A two-helix minibinder against MobC

The binder covered a long, largely hydrophobic strip, edged with charged side chains, on the helices of the plasmid mobilization relaxosome protein MobC from Thermomonosporaceae. Every structure here was modelled, and every verdict on binding is a prediction drawn from the modelled interface, not a measurement.

Target sequence: MAEKRLAKQPGGRKHELKVRLTDEQRAKVSRRADASGVSISRLLVEAALAGSARTATERRAIVIELLGTRRLVAAMGNNLNQLARIAHATGEVPDQLPATLEAVERVLDRLERAASELAPS

Starting binder, 88 residues: DDDDDEEEELEEKLEEYVEVLLPIIDFIRDSISYFYEDFDDDDDDDEEEKIKLLEAVSPFLEEVGEALKDLDDEIYDIILVLLAIMQN

Co-folded model of the target and the binder:
Amino acid sequence: MAEKRLAKQPGGRKHELKVRLTDEQRAKVSRRADASGVSISRLLVEAALAGSARTATERRAIVIELLGTRRLVAAMGNNLNQLARIAHATGEVPDQLPATLEAVERVLDRLERAASELAPS
Amino acid sequence: DDDDDEEEELEEKLEEYVEVLLPIIDFIRDSISYFYEDFDDDDDDDEEEKIKLLEAVSPFLEEVGEALKDLDDEIYDIILVLLAIMQN
């Protein structure tokens, strides 16, 4: 809304917006611009244009991944509980035990990768 | 501007939940690794050790199963925070 009149391209930038920041906001935006190697103006424009639509797409993909991983975790929890009851009743190691533990490890790896995308750097 | 403050609080909450998730993952990995170490300690004459392994299997599976339930709960909380962030 305030950003709808950003600079346009064939003839260069035609529009100017004035943005007022607190001292704290200025410092935060400056640090991010310096870290990214761009001006404050460029950071703000790129963030707005890439903004919630790109961020929402990335977060939607992570939500979809977590929903799928969650189903696997719940299923494995139930499977382990069932195997525990079988092992208790029989006094024997269930034949499925090694394969089940390998599947748990694969799901943990998948979950850790998704988590790393949520906490960058 | 109230939206910016709310999103920042949700992002901090998201980081907190992710930090809780990782120790649960590590606990499960460690539990499985310790269990496999008992397999590597076998000697052909270790009948007593084999009996101890058989008695340990059910409690081990219960412990990992409960940790997976804790993991499921934490994943759910993360999903809820992500959905709240996406509403902004």
């Amino acid at each position: 809304m305030a950003e709808k009149r950003l600079a346009k391209q064939p003839g260069g930038r035609k529009h100017e917006l004035k943005v007022r920041l607190t001292d704290e906001q200025r410092a935060k935006v400056s640090r991010r611009a310096d870290a990214s190697g761009v001006s404050i103006s460029r950071l703000l424009v790129e963030a707005a244009l890439a903004g919630s639509a790109r961020t929402a797409t990335e977060r939607r993909a992570i939500v979809i991944e977590l929903l799928g991983t969650r189903r696997l975790v719940a299923a494995m929890g139930n499977n382990l509980n069932q195997l525990a009851r079988i092992a208790h009743a029989t006094g024997e190691v269930p034949d499925q035990l090694p394969a089940t533990l390998e599947a748990v490890e694969r799901v943990l790896d998948r979950l850790e990768r998704a988590a790393s995308e949520l906490a960058p750097s | 501007d109230d939206d910016d403050d709310e999103e920042e609080e949700l992002e901090e909450k998201l980081e907190e939940y992710v930090e809780v998730l990782l120790p649960i993952i590590d606990f499960i990995r460690d539990s499985i690794s310790y269990f496999y170490e008992d397999f590597d300690d076998d000697d052909d004459d270790d009948e007593e050790e084999k009996i101890k392994l058989l008695e340990a299997v059910s409690p081990f599976l219960e412990e990992v199963g409960e940790a997976l339930k804790d993991l499921d709960d934490e994943i759910y909380d993360i999903i809820l925070v992500l959905l709240a962030i996406m509403q902004n």

Each mutant was built on the baseline, the best design so far, and compared with it. All replacements were in the binder; MobC residues are marked as the target's.

The first mutant, L54E/F60Y/L61F/L68A, was predicted to be severely damaging, with no reliable pose. In the second helix, L68 had nestled among target V73, M76, G77, L80 and V104, and L61 against target L83, A84 and L97. Alanine probably underfilled one site while phenylalanine crowded the other.

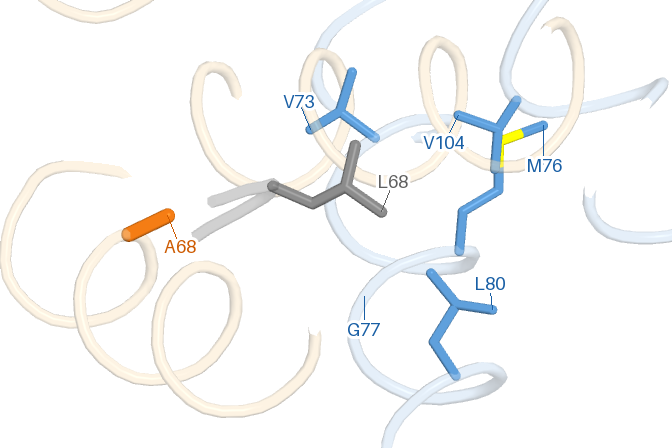
L68A on the baseline pose near target V73, M76 and L80, with the old side chain gray, the new orange and target residues blue. In every panel, a dashed line is a polar contact in that particular model; the description keeps to bonds found in a majority of the models.

L71V/L82M/L83E was predicted to be neutral and was not kept. V71 held target V73 but lost L111, while the longer M82 added target R59 and I62 to V63 and L118, perhaps compensating. Binder position 83 had only grazed the target.

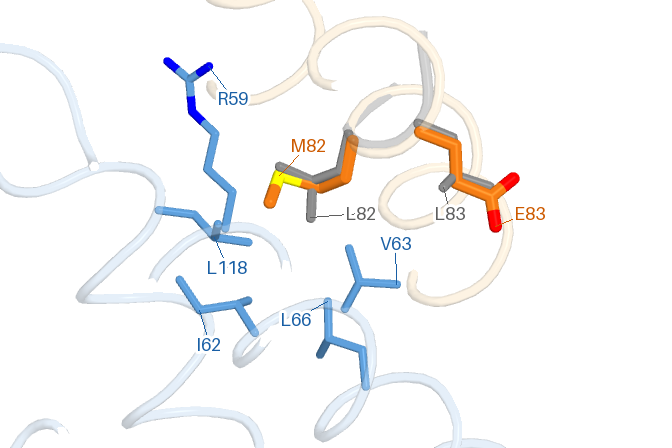
L82M/L83E near target R59, I62, V63 and L118.

The prediction for I28K/V57I/S58Y/I75Q was strongly deleterious, and no convincing complex formed. I28 had rested on target L108, and I75 on target L66, R70 and L111. Polar side chains facing those leucines were likely costly, since burying them strips away water.

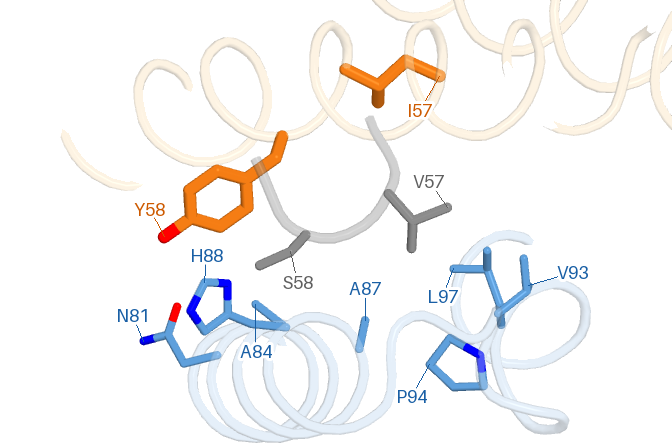
S58Y/V57I on the baseline pose near target A84, H88 and V93.

I32H/D72L/I75M was also predicted to be very damaging, leaving the pose uncertain. Histidine put a polar ring where I32 had met target L101, V104 and E105, and leucine could not preserve D72's salt bridge to target R70. Either might have mattered.

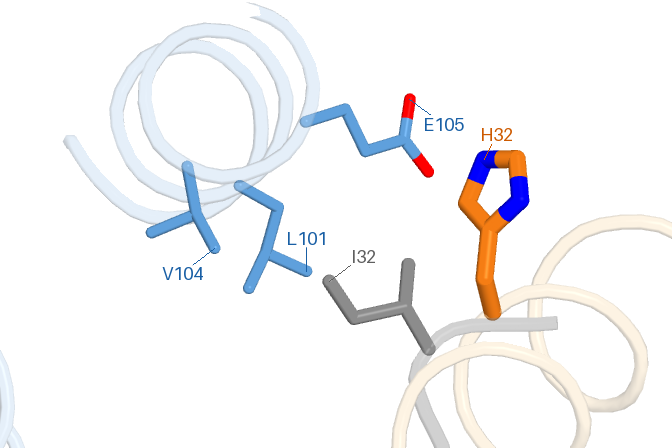
I32H on the baseline pose near target L101, V104 and E105.

For E11Q/L61M/L68W/L71M, the predicted effect was highly deleterious, with no dependable placement. Glutamine lacked the charge that had paired E11 with target R59. Tryptophan may have been too large for the site around target G77 and L80 that L68 had filled.

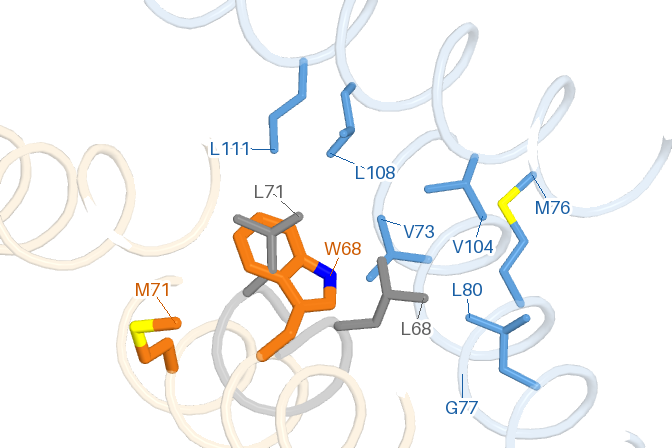
L68W/L71M on the baseline pose near target V73, G77, L80 and L111.

E11M/F35Y/L61Y/M86F was predicted to be severely damaging. The binder shifted, and Y61 lay on target L80 instead of L83, A84 and L97. The salt bridge to target R59 disappeared, as did S58's hydrogen bond to the target A84 backbone. Y35 retained target L97 and F86 added target V63, apparently too little to compensate.

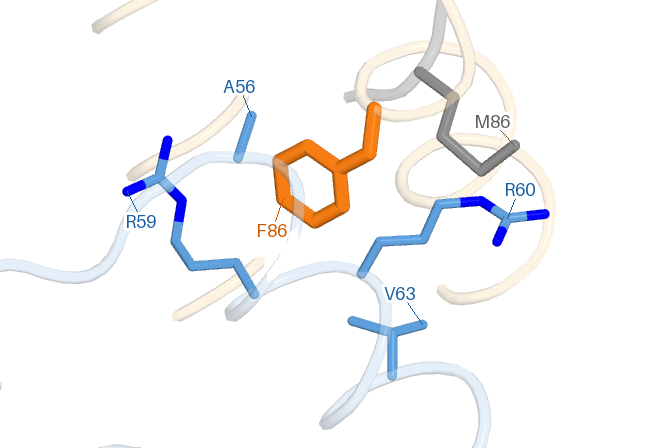
M86F near target R59, R60 and V63, with the old binder laid onto the new pose.

R29A/V57I/L82V came out as strongly deleterious in the prediction. I57 settled on target V93, and V82 kept target V63 and L118 while adding R59. The clearest loss was R29's salt bridging to target D109 and E112, suggesting that this charge pairing mattered.

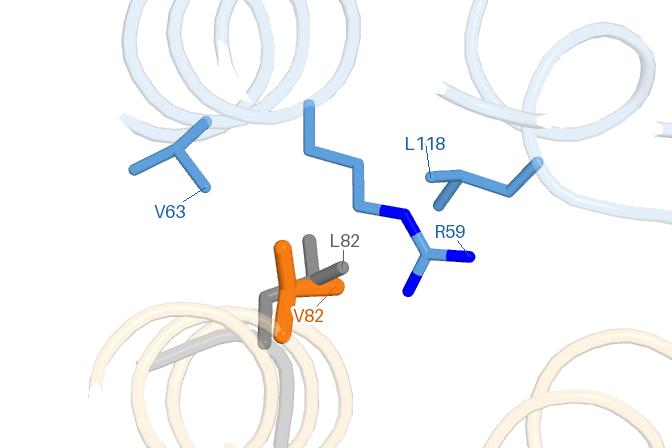
L82V near target R59, V63 and L118, with the old binder laid onto the new pose.

I28R/L68G/I79T/I85V was predicted to do heavy damage and yielded no trustworthy pose. Glycine removed the side chain at 68 and is a poor helix former. Arginine and threonine brought polarity where isoleucines had covered target L108, L66 and L67.

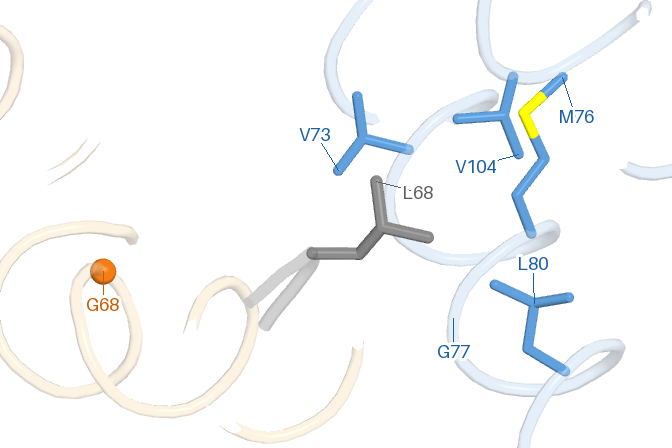
L68G on the baseline pose near target V73, M76 and L80.

L54Y/K69R/I75V was predicted to be tolerated, without a gain, so the baseline stayed. Y54 touched target V93 instead of E92, and R69, like the lysine, only brushed target N81. V75 kept all of isoleucine's partners, suggesting that a smaller branched hydrophobe sufficed.

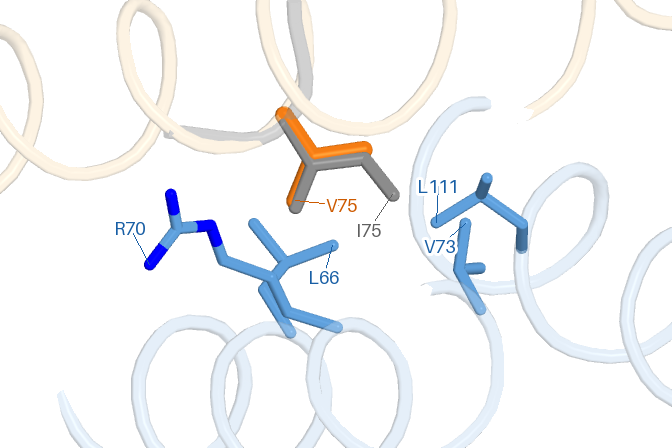
I75V near target L66, R70 and L111.

With E11Y/F35K/L54S/G65W, the prediction was severely deleterious and the pose unresolved. The pairing with target R59 was no longer possible, and lysine replaced a ring that had rested on target L97. G65 had sat near target G77, L80 and N81, probably with little room for tryptophan.

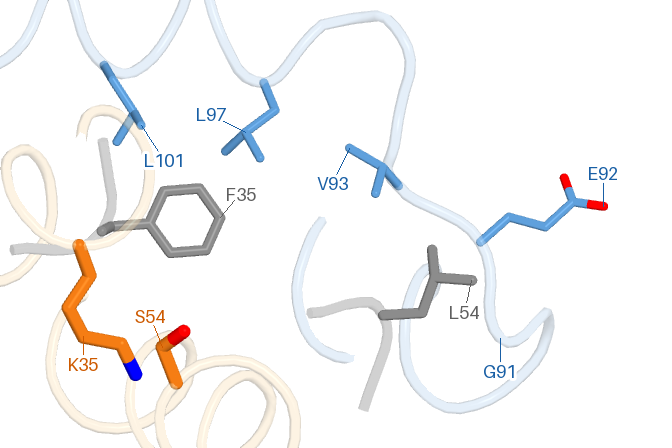
L54S/F35K on the baseline pose near target E92, V93 and L97.

V18L/L21I/Y36K, all in the first helix, was predicted to be neutral and was set aside. L18 added target A115 to L118, whereas I21 lost target L111. K36 traded packing on target L101 for a salt bridge to target E105. Gains and losses may have cancelled.

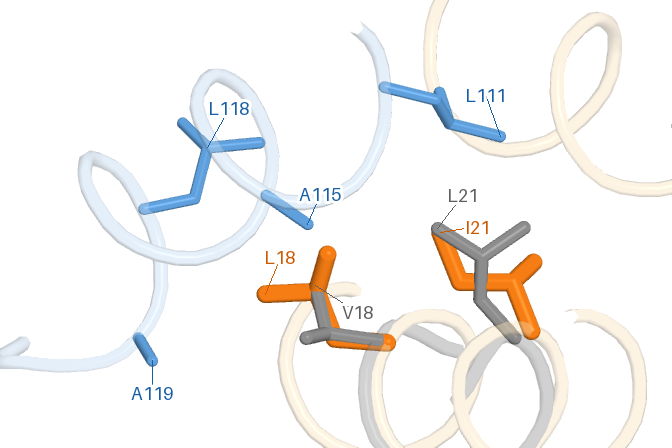
V18L/L21I near target L111, A115 and L118.

V20I/F35W/G65Y/Y76G was predicted to be very damaging. Position 20 stayed clear of the target, and W35 added target L101 to L97, but G76 gave up tyrosine's contact with target R70. Y65 reached target R70 and A74 in a shifted pose, where S58 lost target A84 and H88. Bulk at 65 plausibly displaced the helix.

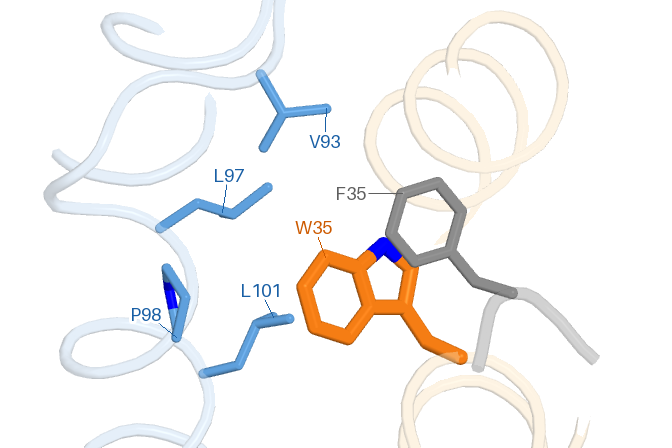
F35W near target V93, L97 and L101.

A large deleterious effect was predicted for F35W/L61R/I78V, which could not be placed with confidence. I78 had only skimmed the target. The likelier cause was arginine's charge in L61's hydrophobic site, between target L83, A84 and L97.

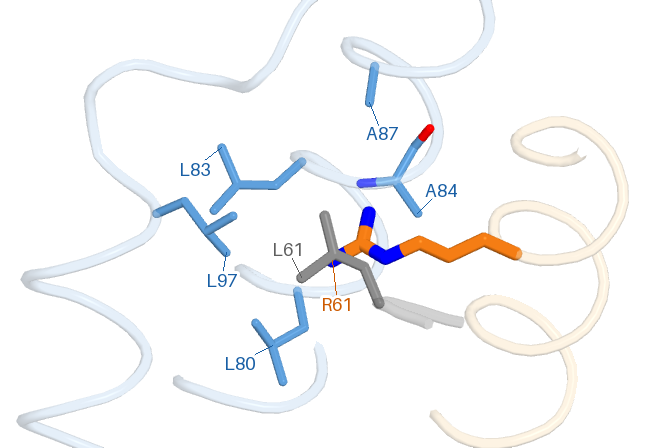
L61R on the baseline pose near target L83, A84 and L97.

L22F/Y36R/L54Y/D72E was predicted to be advantageous, and all four replacements entered the baseline. Where leucine had grazed target E112, F22 lay against both E112 and A115. R36 exchanged target L101 for a salt bridge to E105, and Y54 moved from target E92 to V93. The longer E72 kept the salt bridge to target R70, adding a backbone hydrogen bond with it and contact with target A74. Similar changes at 36 and 54 had appeared in neutral mutants, which hinted at F22 or E72 without isolating either.

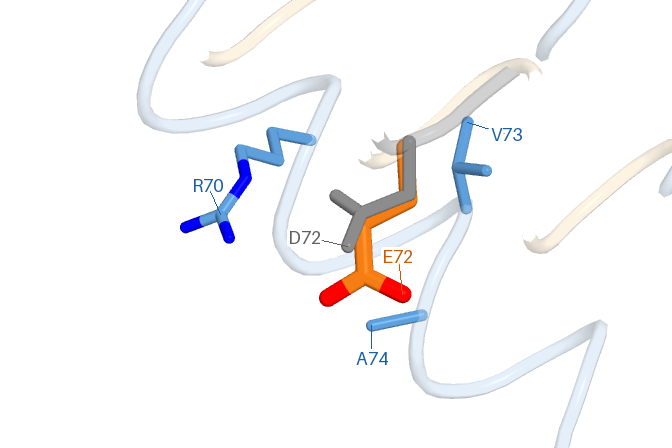
D72E near target R70, V73 and A74.

S58L/G65Y/M86L was predicted to be strongly damaging, with no credible complex. L58 could not make serine's hydrogen bond to target A84, and L86 altered a side chain that had met target R59 and R60. Once more, a large ring at 65 may have held the helix off the target.

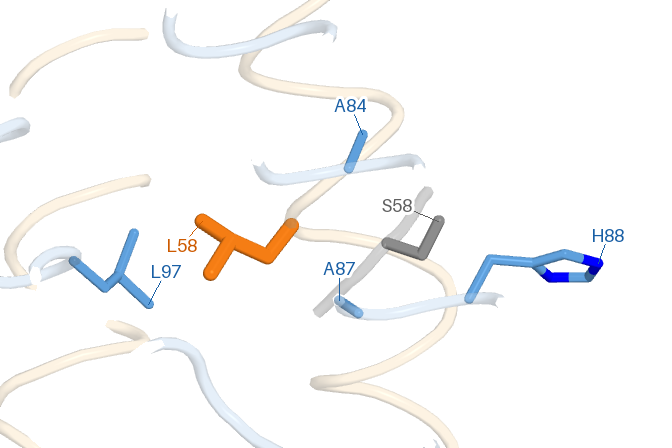
S58L on the baseline pose near target A84, A87 and H88.

For F22G/R29Q/I32T/I79G, the prediction was again heavily deleterious and the pose unreliable. The glycines removed packing on target E112, A115, L66 and L67. Glutamine dropped the charge facing target D109 and E112, and threonine offered target L101 and V104 less hydrophobic surface.

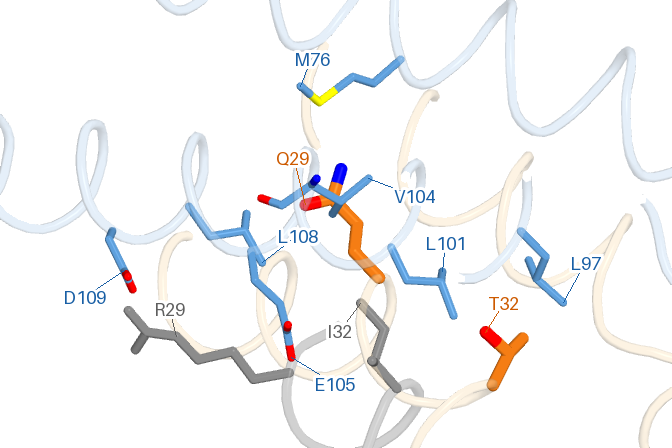
I32T/R29Q on the baseline pose near target L101, V104 and D109.

F35W/V57T/S58L was predicted to be beneficial and became the baseline. The broader W35 spanned target V93, L97 and L101, where phenylalanine had met only L97, and T57 settled against target V93. L58 lost serine's hydrogen bond and merely brushed target A87 and H88, but Y54 gained a hydrogen bond to the target A87 backbone. F35W and S58L had both appeared in mutants predicted to be damaging, so their companions probably caused those losses.

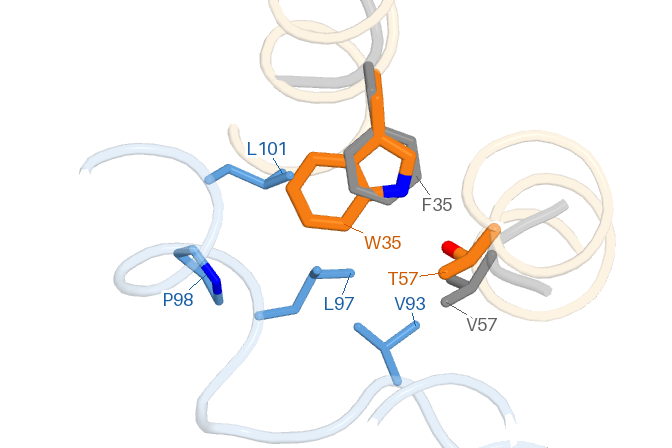
F35W/V57T near target V93, L97 and L101, with the old binder laid onto the new pose.

That mutant was the best overall, with a confidently modelled interface and a predicted advantage over the start. It carried L22F/F35W/Y36R/L54Y/V57T/S58L/D72E.

Final binder: DDDDDEEEELEEKLEEYVEVLFPIIDFIRDSISYWREDFDDDDDDDEEEKIKLYEATLPFLEEVGEALKDLEDEIYDIILVLLAIMQN

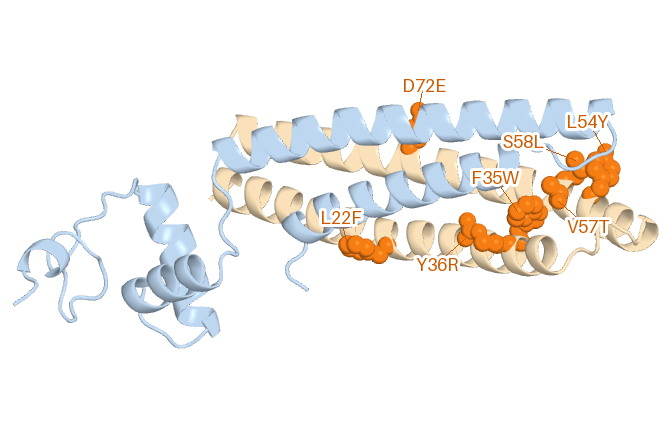
The final complex, with the target pale blue, the binder pale orange and side chains differing from the start as orange spheres.

The predictions favored medium-sized aliphatic side chains along the hydrophobic strip: binder L61 and L68 against target L97, L80 and V73, I28 and I32 against target L108, L101 and V104, and isoleucine or valine at 75, with I79, against target L66. Larger rings suited binder 22 and 35, over target A115 and L97. At the edges, they favored complementary charges: E11 for target R59, E72 for target R70, R29 for target D109 and E112, and R36 for target E105.

They disfavored polar or charged residues on the strip, much smaller or larger side chains at 68, bulk at 65, and loss of charge at 11 or 29. Because replacements always came in groups, each preference remains an inference.